Engineer: A tyrosine on an exposed strand stands out in this target, a lasso peptide biosynthesis PqqD family chaperone from Amycolatopsis halotolerans. The starting binder is an antibody Fv.

Target: MATANDCVRAEKRELTLALQLSDHVTMTSVDDSVVLLDERKGRYWQLNSTAAGILRELVAGSRPEDLRDRLAAASGADRDTVERDMRDFVRQLQSAGLISGR

Starting Fv: VH: QVQLQESGPGLVKPSETLSVTCTVSGGSSISGFYYWGWIRQPPGKGLEWIGSIIGGRITYYNPSLKSRVTISVDTSKNQFSLKLSSVTAADTAVYYCARGGNDETGRGIILILTYFQHWGQGTLVTVSS VL: DIQMTQSPSTLSASVGDSVTITCRASQSISNYLAWYQQKPGKAPKLLIYKASTLQSGVPSRFSGSGSGTEFTLTISSLQPDDFATYYCQQDDSYPYTFGQGTKLEIK

Modelled complex:
């Protein structure tokens, strides 16, 4: 039987899985970067090449843990720091209404 | 600092196409990720946003004008232009080009600002027979 | 479309007065509101964005407040240079719309 701590950890992971662009948001590639358009608000966001790559992988269904490990290896940063940075990135996009899902 | 200057014909006949060009100077490229906009003001009246272009590629138009408006760029001259078709006297206005800014939010995310920090001086276009 | 209504349409005041101009949105726009100053024959100049943030180079006697549907521009200790027309603009939702303007005239 899973403990309460195991259930909380599983819920946290699931909250960062299965991300998708919000229904009113479109993504357009411009050179190495990406522009996100909120079509209801007419608001535009630019993601640089690194941020665009992270978003593309997560929307395509890459596991956050696998992406975290690849980013940590590539940058030399510790895994927990990269995981925190990825969570903050996702929360910023969610707060802006650009992505949704669990 | 970015500078913007409108140029256009001054007079356009009804049912024809109004065309105004914005020349951008001062080290800013029209391919930059800014909200590059067209705004108009009928004499003695208020301001109306016509449309914008972002990164030299992505256009966004006021729905009230969308069927008649086109914004295009000439990157070699660092210019962007407005064309408004099938004009009437109601399209008589001072036409402004303008540029917004951007706001870095961190993590490689930049908000492209939709309020205008830099304006041209405007050019009057009169629609009359 | 979000309708922006300014009041008053015309305001008379003297140098040294403090004045307040109101902008009302037909629906909540959070803090996505900008204020512009326009003098005759000239382009608008950005004064305030995000309802209360002063644009670089704008004198501190200008201030903005509000959120949701009601917003104010306050000009304390009016100077001769401040007599102009003022516009608000919402940039929350497409299409971005302007108020009809408030003309501030010397008494």
């Amino acid at each position: 039987m899973a403990t309460a701590n195991d259930c909380v950890r599983a819920e946290k992971r699931e909250l960062t899985l299965a991300l998708q662009l919000s229904d009113h948001v479109t993504m357009t590639s411009v050179d190495d970067s990406v522009v996100l358009l909120d079509e209801r608000k007419g608001r535009y966001w630019q993601l640089n090449s690194t941020a665009a790559g992270i978003l593309r992988e997560l929307v395509a269904g890459s596991r956050p843990e696998d992406l975290r490990d690849r980013l940590a290896a590539a940058s030399g940063a510790d895994r927990d720091t990269v995981e925190r940075d990825m969570r903050d990135f996702v929360r910023q996009l969610q707060s802006a209404g650009l992505i949704s899902g669990r | 600092q970015v500078q913007l200057q409108e140029s256009g014909p001054g007079l356009v006949k009804p049912s024809e196409t109004l065309s105004v060009t914005c020349t951008v100077s001062g080290g800013s490229s029209i391919s930059g990720f800014y909200y590059w906009g067209w705004i108009r003001q009928p004499p003695g009246k208020g301001l109306e946003w016509i449309g914008s272009i972002i990164g030299g590629r992505i256009t966004y138009y006021n729905p009230s004008l969308k069927s008649r408006v086109t914004i295009s760029v000439d990157t070699s001259k660092n210019q962007f232009s407005l064309k408004l078709s099938s004009v009437t006297a109601a399209d008589t206005a001072v036409y402004y080009c303008a540029r917004g800014g951007n706001d870095e939010t961190g993590r490689g995310i930049i908000l492209i600002l939709t309020y205008f920090q830099h304006w041209g001086q405007g050019t009057l276009v009169t629609v009359s027979s | 479309d979000i309708q922006m209504t300014q009041s008053p349409s015309t305001l008379s005041a003297s140098v040294g007065d403090s004045v307040t101009i109101t902008c009302r949105a037909s629906q909540s726009i959070s803090n996505y509101l900008a204020w512009y100053q326009q003098k005759p024959g000239k382009a608008p100049k950005l004064l305030i964005y995000k309802a209360s943030t002063l644009q670089s180079g704008v004198p501190s006697r200008f201030s903005g407040s509000g959120s949701g549907t009601e917003f104010t521009l306050t000009i304390s200790s009016l100077q001769p240079d401040d007599f102009a027309t003022y516009y608000c603009q919402q940039d929350d939702s497409y299409p971005y719309t302007f108020g009809q303007g408030t003309k501030l005239e010397i008494k």

How do they meet?

Analyst: That tyrosine, Y44, is surrounded by heavy chain (HC) loops. CDR-H3 runs along its strand toward a helix bearing F89, while the light chain (LC) meets K41 to R43. Numbering is sequential along each chain, and residues without HC or LC are the target's. All structures and outcomes here are a model's predictions, and real binding may differ. Each candidate is compared with the template, the best design so far.

Engineer: What does LC Y94S do in CDR-L3?

Analyst: It is predicted to be neutral, so the template stays. The tyrosine makes a backbone hydrogen bond with K41, whereas serine only grazes that residue. The bond seems dispensable.

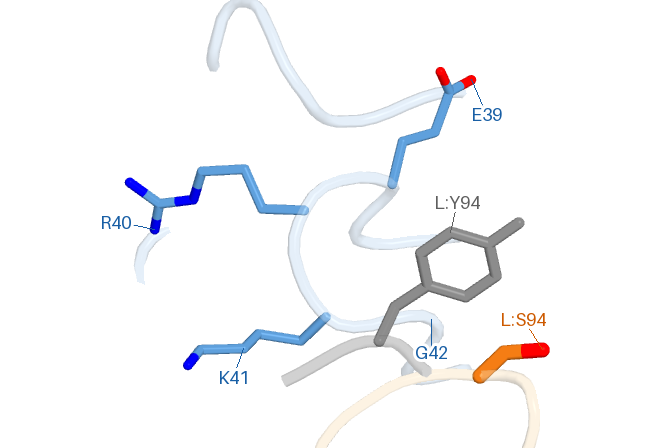
LC Y94S beside target E39 to G42, with the old side chain gray, the new one orange and target residues blue. These views use one predicted model apiece and draw its polar contacts as dashes; the description keeps to bonds found in a majority of the models.

Engineer: And HC Y60S, in CDR-H2?

Analyst: It ranks better and becomes the template. Serine keeps the Y44 contact but gives up G42 and a hydrogen bond to the E39 backbone. LC D92 gains a salt bridge with R43 while other LC bonds go, so the smaller residue may let the interface resettle.

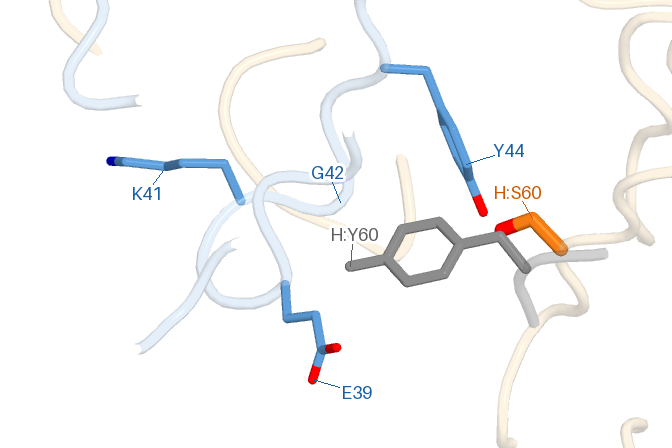
HC Y60S with target E39, K41, G42 and Y44.

Engineer: What about HC G55A in CDR-H2 with HC R107Y in CDR-H3?

Analyst: The pair is expected to help, and both carry forward. Tyrosine trades arginine's salt bridges to D85 and D88 for a hydrogen bond to D88, lying along the helix from D85 to Q92. Alanine, like glycine, hardly reaches V30. Neither swap can be credited alone.

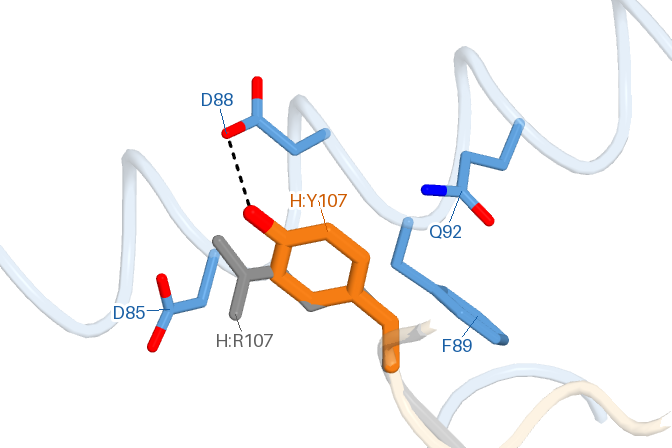
HC R107Y with target D85, D88, F89 and Q92.

Engineer: Suppose CDR-H2 takes HC I54V.

Analyst: That scores level with the template and is not kept. Valine still rests against Y44, so isoleucine's extra carbon looks unnecessary. HC A55 gains contact with V30, but LC Y94 loses its K41 bond.

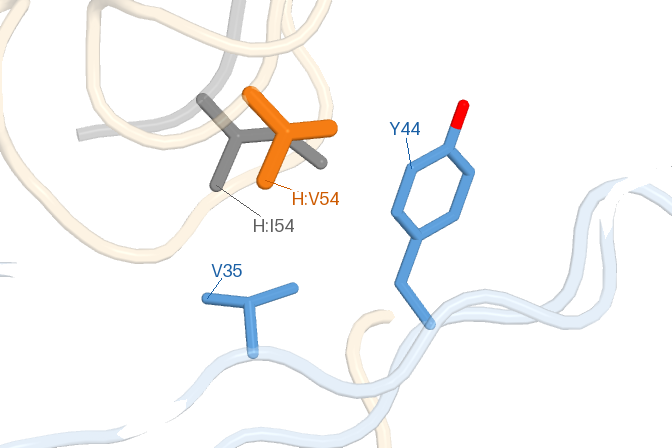
HC I54V with target V35 and Y44.

Engineer: How does HC L111V fare in CDR-H3?

Analyst: It is predicted to be harmless, without displacing the template. Leucine lies against R43 and W45, while the shorter valine only brushes Y44 and W45. Close packing here appears optional.

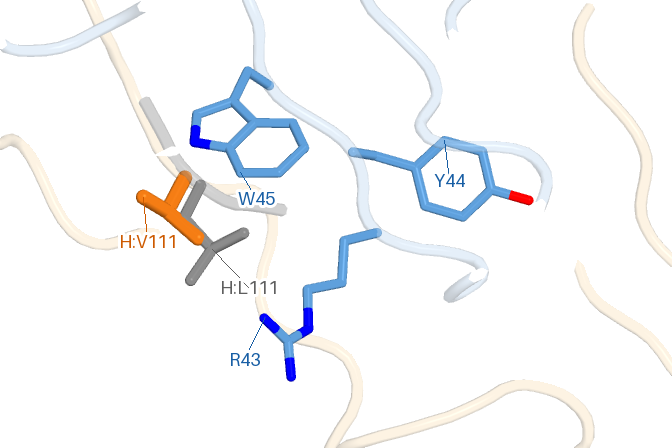
HC L111V with target R43, Y44 and W45.

Engineer: And HC I54W together with HC Y107T?

Analyst: This candidate ranks far worse. Tryptophan adds contacts with V30 and V35, but HC F33, HC R57 and HC I58 lose theirs along the nearby strands, suggesting crowding. Threonine bonds to Q92 but no longer covers D85 or F89. Either swap could be responsible.

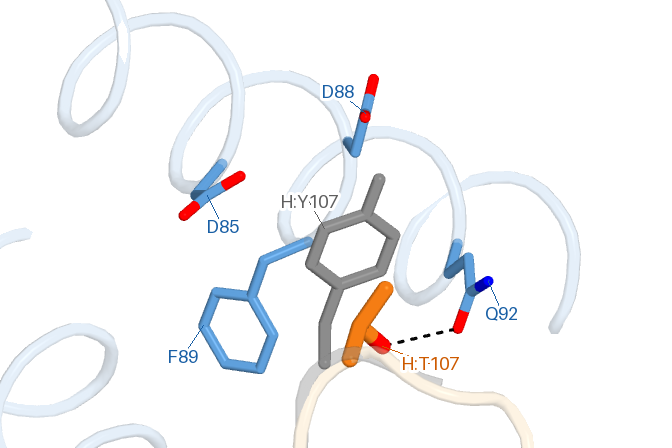
HC Y107T with target D85, D88, F89 and Q92.

Engineer: What happens with LC Y32F in CDR-L1?

Analyst: The ranking holds steady, and tyrosine stays. Both rings lean on R43, so the hydroxyl seems to add little.

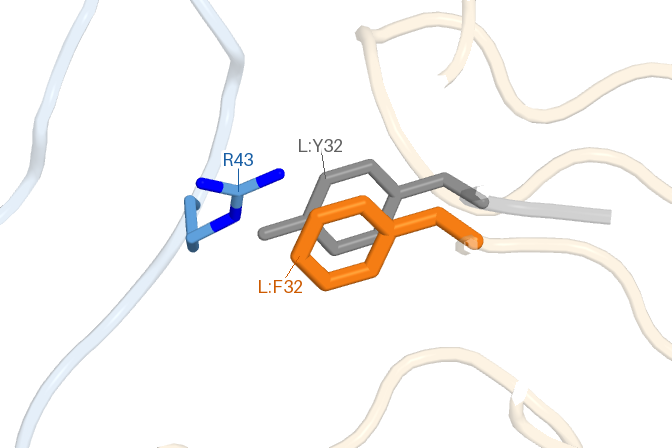
LC Y32F with target R43.

Engineer: How about HC I110P and HC I112P, both in CDR-H3?

Analyst: They score far below the template, and the model cannot place the antibody reliably. The isoleucines pair their backbones with Q46 and Y44, respectively. Proline lacks an amide hydrogen and restricts backbone shape, which probably breaks that pairing.

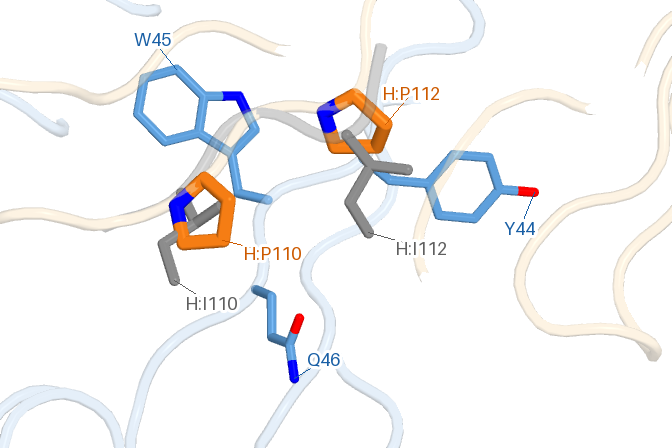
HC I110P and HC I112P with target Y44, W45 and Q46.

Engineer: In the same loop, what of HC G108T with HC I109D?

Analyst: They are predicted to be strongly deleterious, leaving the binding geometry uncertain. In the template, glycine bonds backbone to backbone with N48, and isoleucine nestles among W45, F89 and L93. A charge in that hydrophobic patch is probably costly, though threonine might also distort the loop.

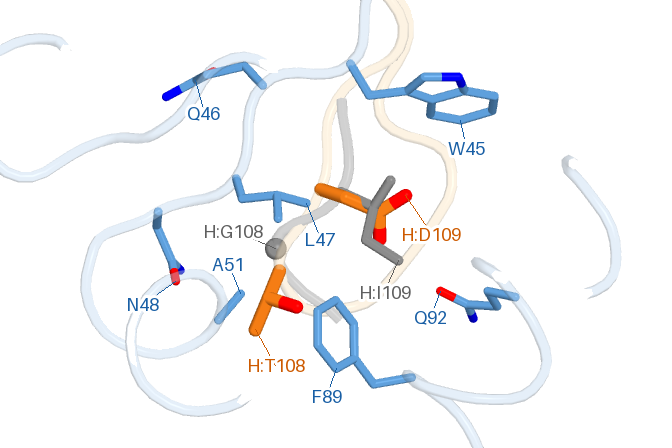
HC G108T and HC I109D with target W45 to N48, A51, F89 and Q92.

Engineer: And HC I109V with HC I112E?

Analyst: That is expected to hurt badly. The antibody shifts: valine leaves the hydrophobic patch for N48, and glutamate sits against W45, without the backbone bond to Y44. The loop seems to slip out of register, though the swaps' separate roles are unresolved.

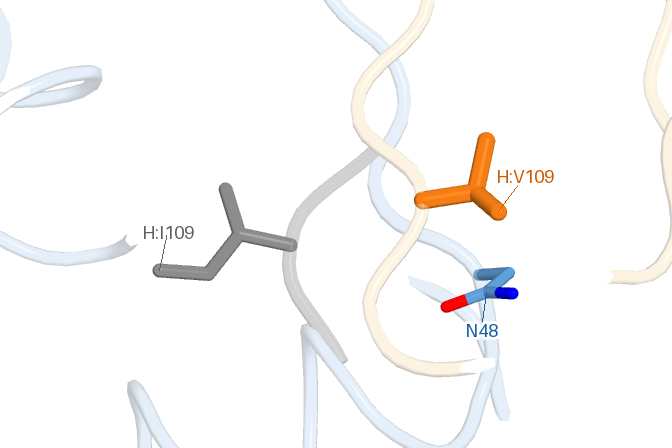
HC I109V near target N48, with the old binder laid onto the new pose.

Engineer: What if HC I54V is combined with LC Y96E in CDR-L3?

Analyst: The combination scores above the template and replaces it. Valine stays on Y44, which HC T114 now also touches. Glutamate loses tyrosine's bond to the G42 backbone and makes no lasting target contact. Since HC I54V alone is neutral, LC Y96E or the combination likely brings the gain, by a route the contacts leave unclear.

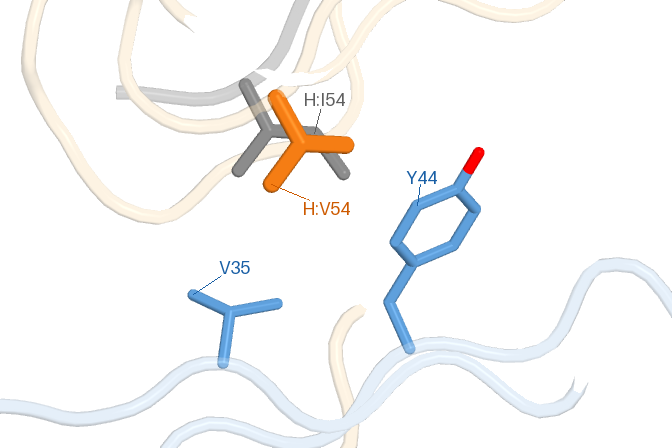
HC I54V with target V35 and Y44.

Engineer: How do HC I109V and HC L111F do together?

Analyst: They are predicted to be neutral and are not adopted. Valine keeps F89 and Q92, exchanging W45 and L93 for L47, while phenylalanine covers R43 and W45 as leucine does. Valine's tolerance here suggests that HC I112E drives the earlier shift, although the backgrounds differ.

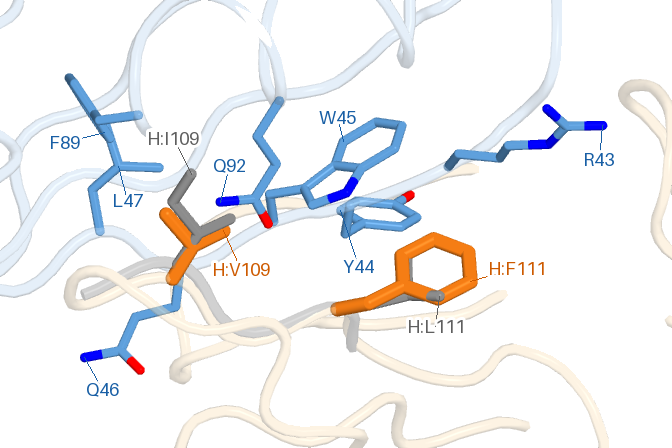
HC I109V and HC L111F with target R43 to L47, F89 and Q92.

Engineer: What about HC T105E in CDR-H3?

Analyst: It ranks neither better nor worse, so threonine remains. Both residues bond to Q92 through backbone and side chain. Glutamate also reaches W45, to no evident benefit.

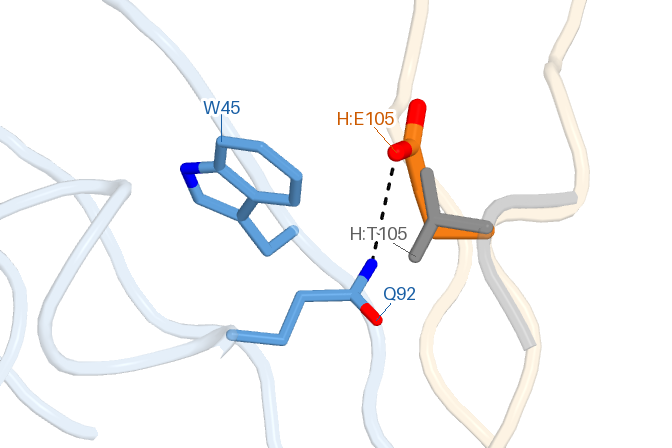
HC T105E with target W45 and Q92.

Engineer: And LC D92A, in CDR-L3?

Analyst: The swap is predicted to be harmless, and the template stands. The salt bridge with R43 gives way to a backbone hydrogen bond to the same residue, so the charge seems unnecessary.

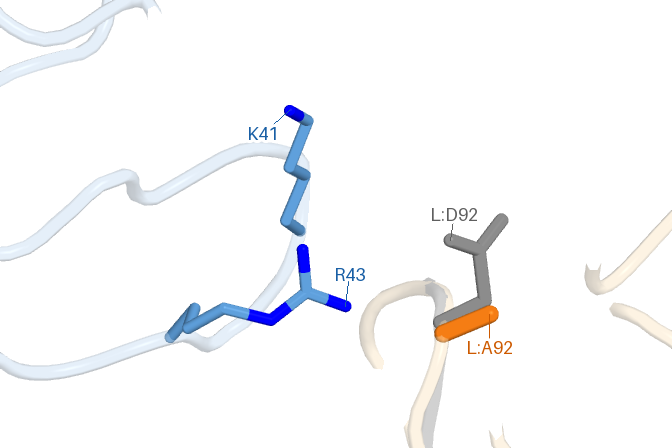
LC D92A with target K41 and R43.

Engineer: What does the reversal HC Y107R do?

Analyst: It scores about the same, and tyrosine is retained. Arginine forms a salt bridge with D88 and touches F89, but misses D85 and Q92. Either long side chain apparently suits this helix, which cautions against crediting tyrosine for the earlier gain.

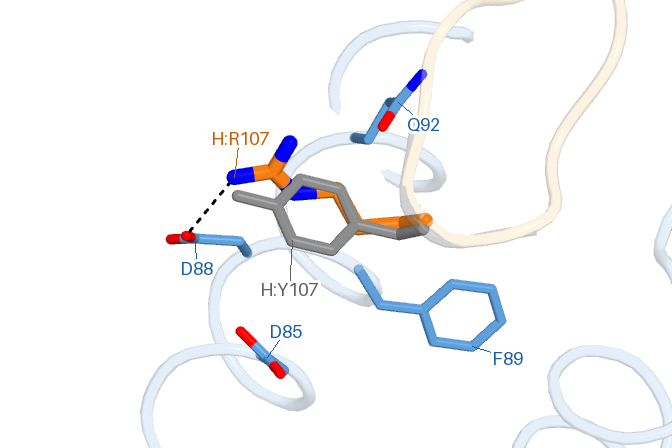
HC Y107R with target D85, D88, F89 and Q92.

Engineer: How does LC S93G fare in CDR-L3?

Analyst: No change is expected, and serine stays. Both residues merely skim R40 and K41. The backbone bond between LC Y94 and K41 disappears, again without apparent cost.

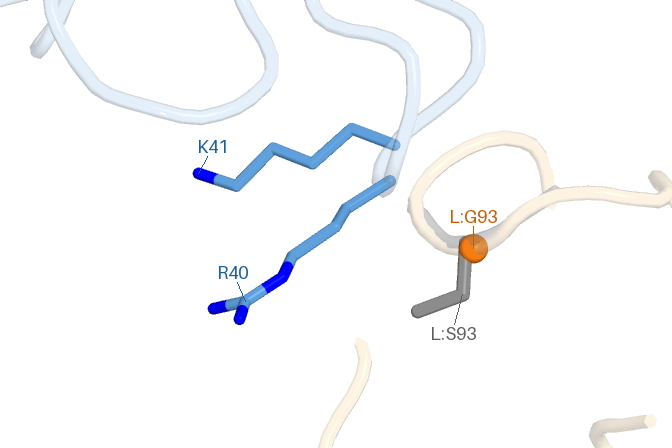
LC S93G with target R40 and K41.

Engineer: And HC I110S?

Analyst: It ranks alongside the template, which is unchanged. Serine loses the side-chain packing against Q46 but keeps the backbone bond. With the proline result, this suggests the backbone is what matters here.

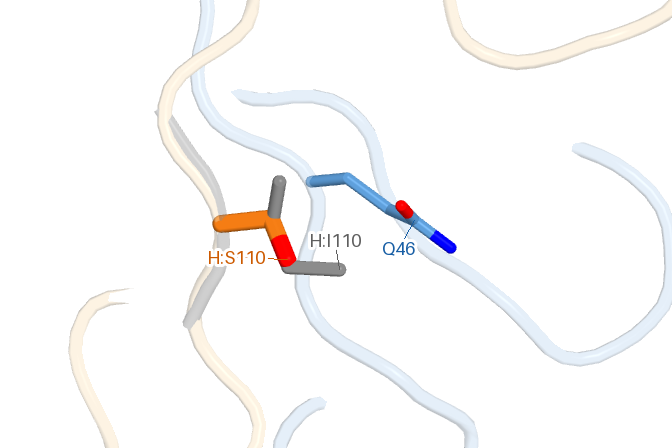
HC I110S with target Q46.

Engineer: What about HC Y35F in CDR-H1 with HC T105E?

Analyst: The pair is predicted to be neutral and is left out. Phenylalanine meets Y44 as tyrosine does, and glutamate holds Q92 only through its backbone. Neither original hydroxyl looks essential.

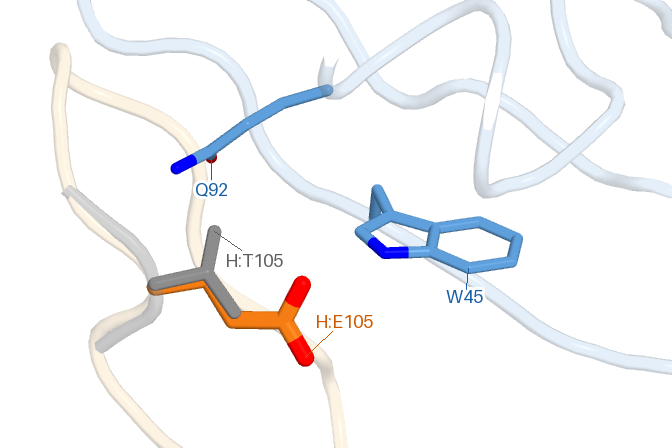
HC T105E with target W45 and Q92.

Engineer: Which design comes out best overall?

Analyst: The one carrying HC I54V, HC G55A, HC Y60S, HC R107Y and LC Y96E. It ranks far better than the start, with a confidently predicted interface.

Final Fv: VH: QVQLQESGPGLVKPSETLSVTCTVSGGSSISGFYYWGWIRQPPGKGLEWIGSIVAGRITSYNPSLKSRVTISVDTSKNQFSLKLSSVTAADTAVYYCARGGNDETGYGIILILTYFQHWGQGTLVTVSS VL: DIQMTQSPSTLSASVGDSVTITCRASQSISNYLAWYQQKPGKAPKLLIYKASTLQSGVPSRFSGSGSGTEFTLTISSLQPDDFATYYCQQDDSYPETFGQGTKLEIK

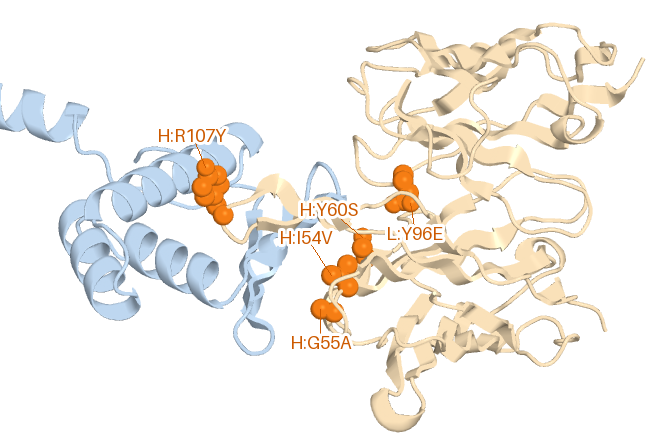
The final complex, with the target pale blue, the binder pale orange and side chains that differ from the start as orange spheres.

Engineer: So what does this target want from a binder?

Analyst: The predictions favor a CDR-H3 whose backbone pairs with the target at N48, Q46 and Y44, through HC G108, HC I110 and HC I112. They favor an aliphatic side chain at HC 109 against the F89 patch, and tyrosine or arginine at HC 107 beside D88. Around Y44, the preferred arrangement has a ring at HC 35, valine or isoleucine at HC 54, serine at HC 60 and isoleucine at HC 112.

HC 105, HC 110, HC 111 and the LC contacts with K41 and R43 tolerate the conservative or smaller replacements tried, and HC 105 also accepts glutamate. The likely hazards, each seen only in paired swaps, are prolines in the pairing strand, acidic residues at HC 109 or HC 112, bulk at HC 54, and threonine at HC 107 or HC 108.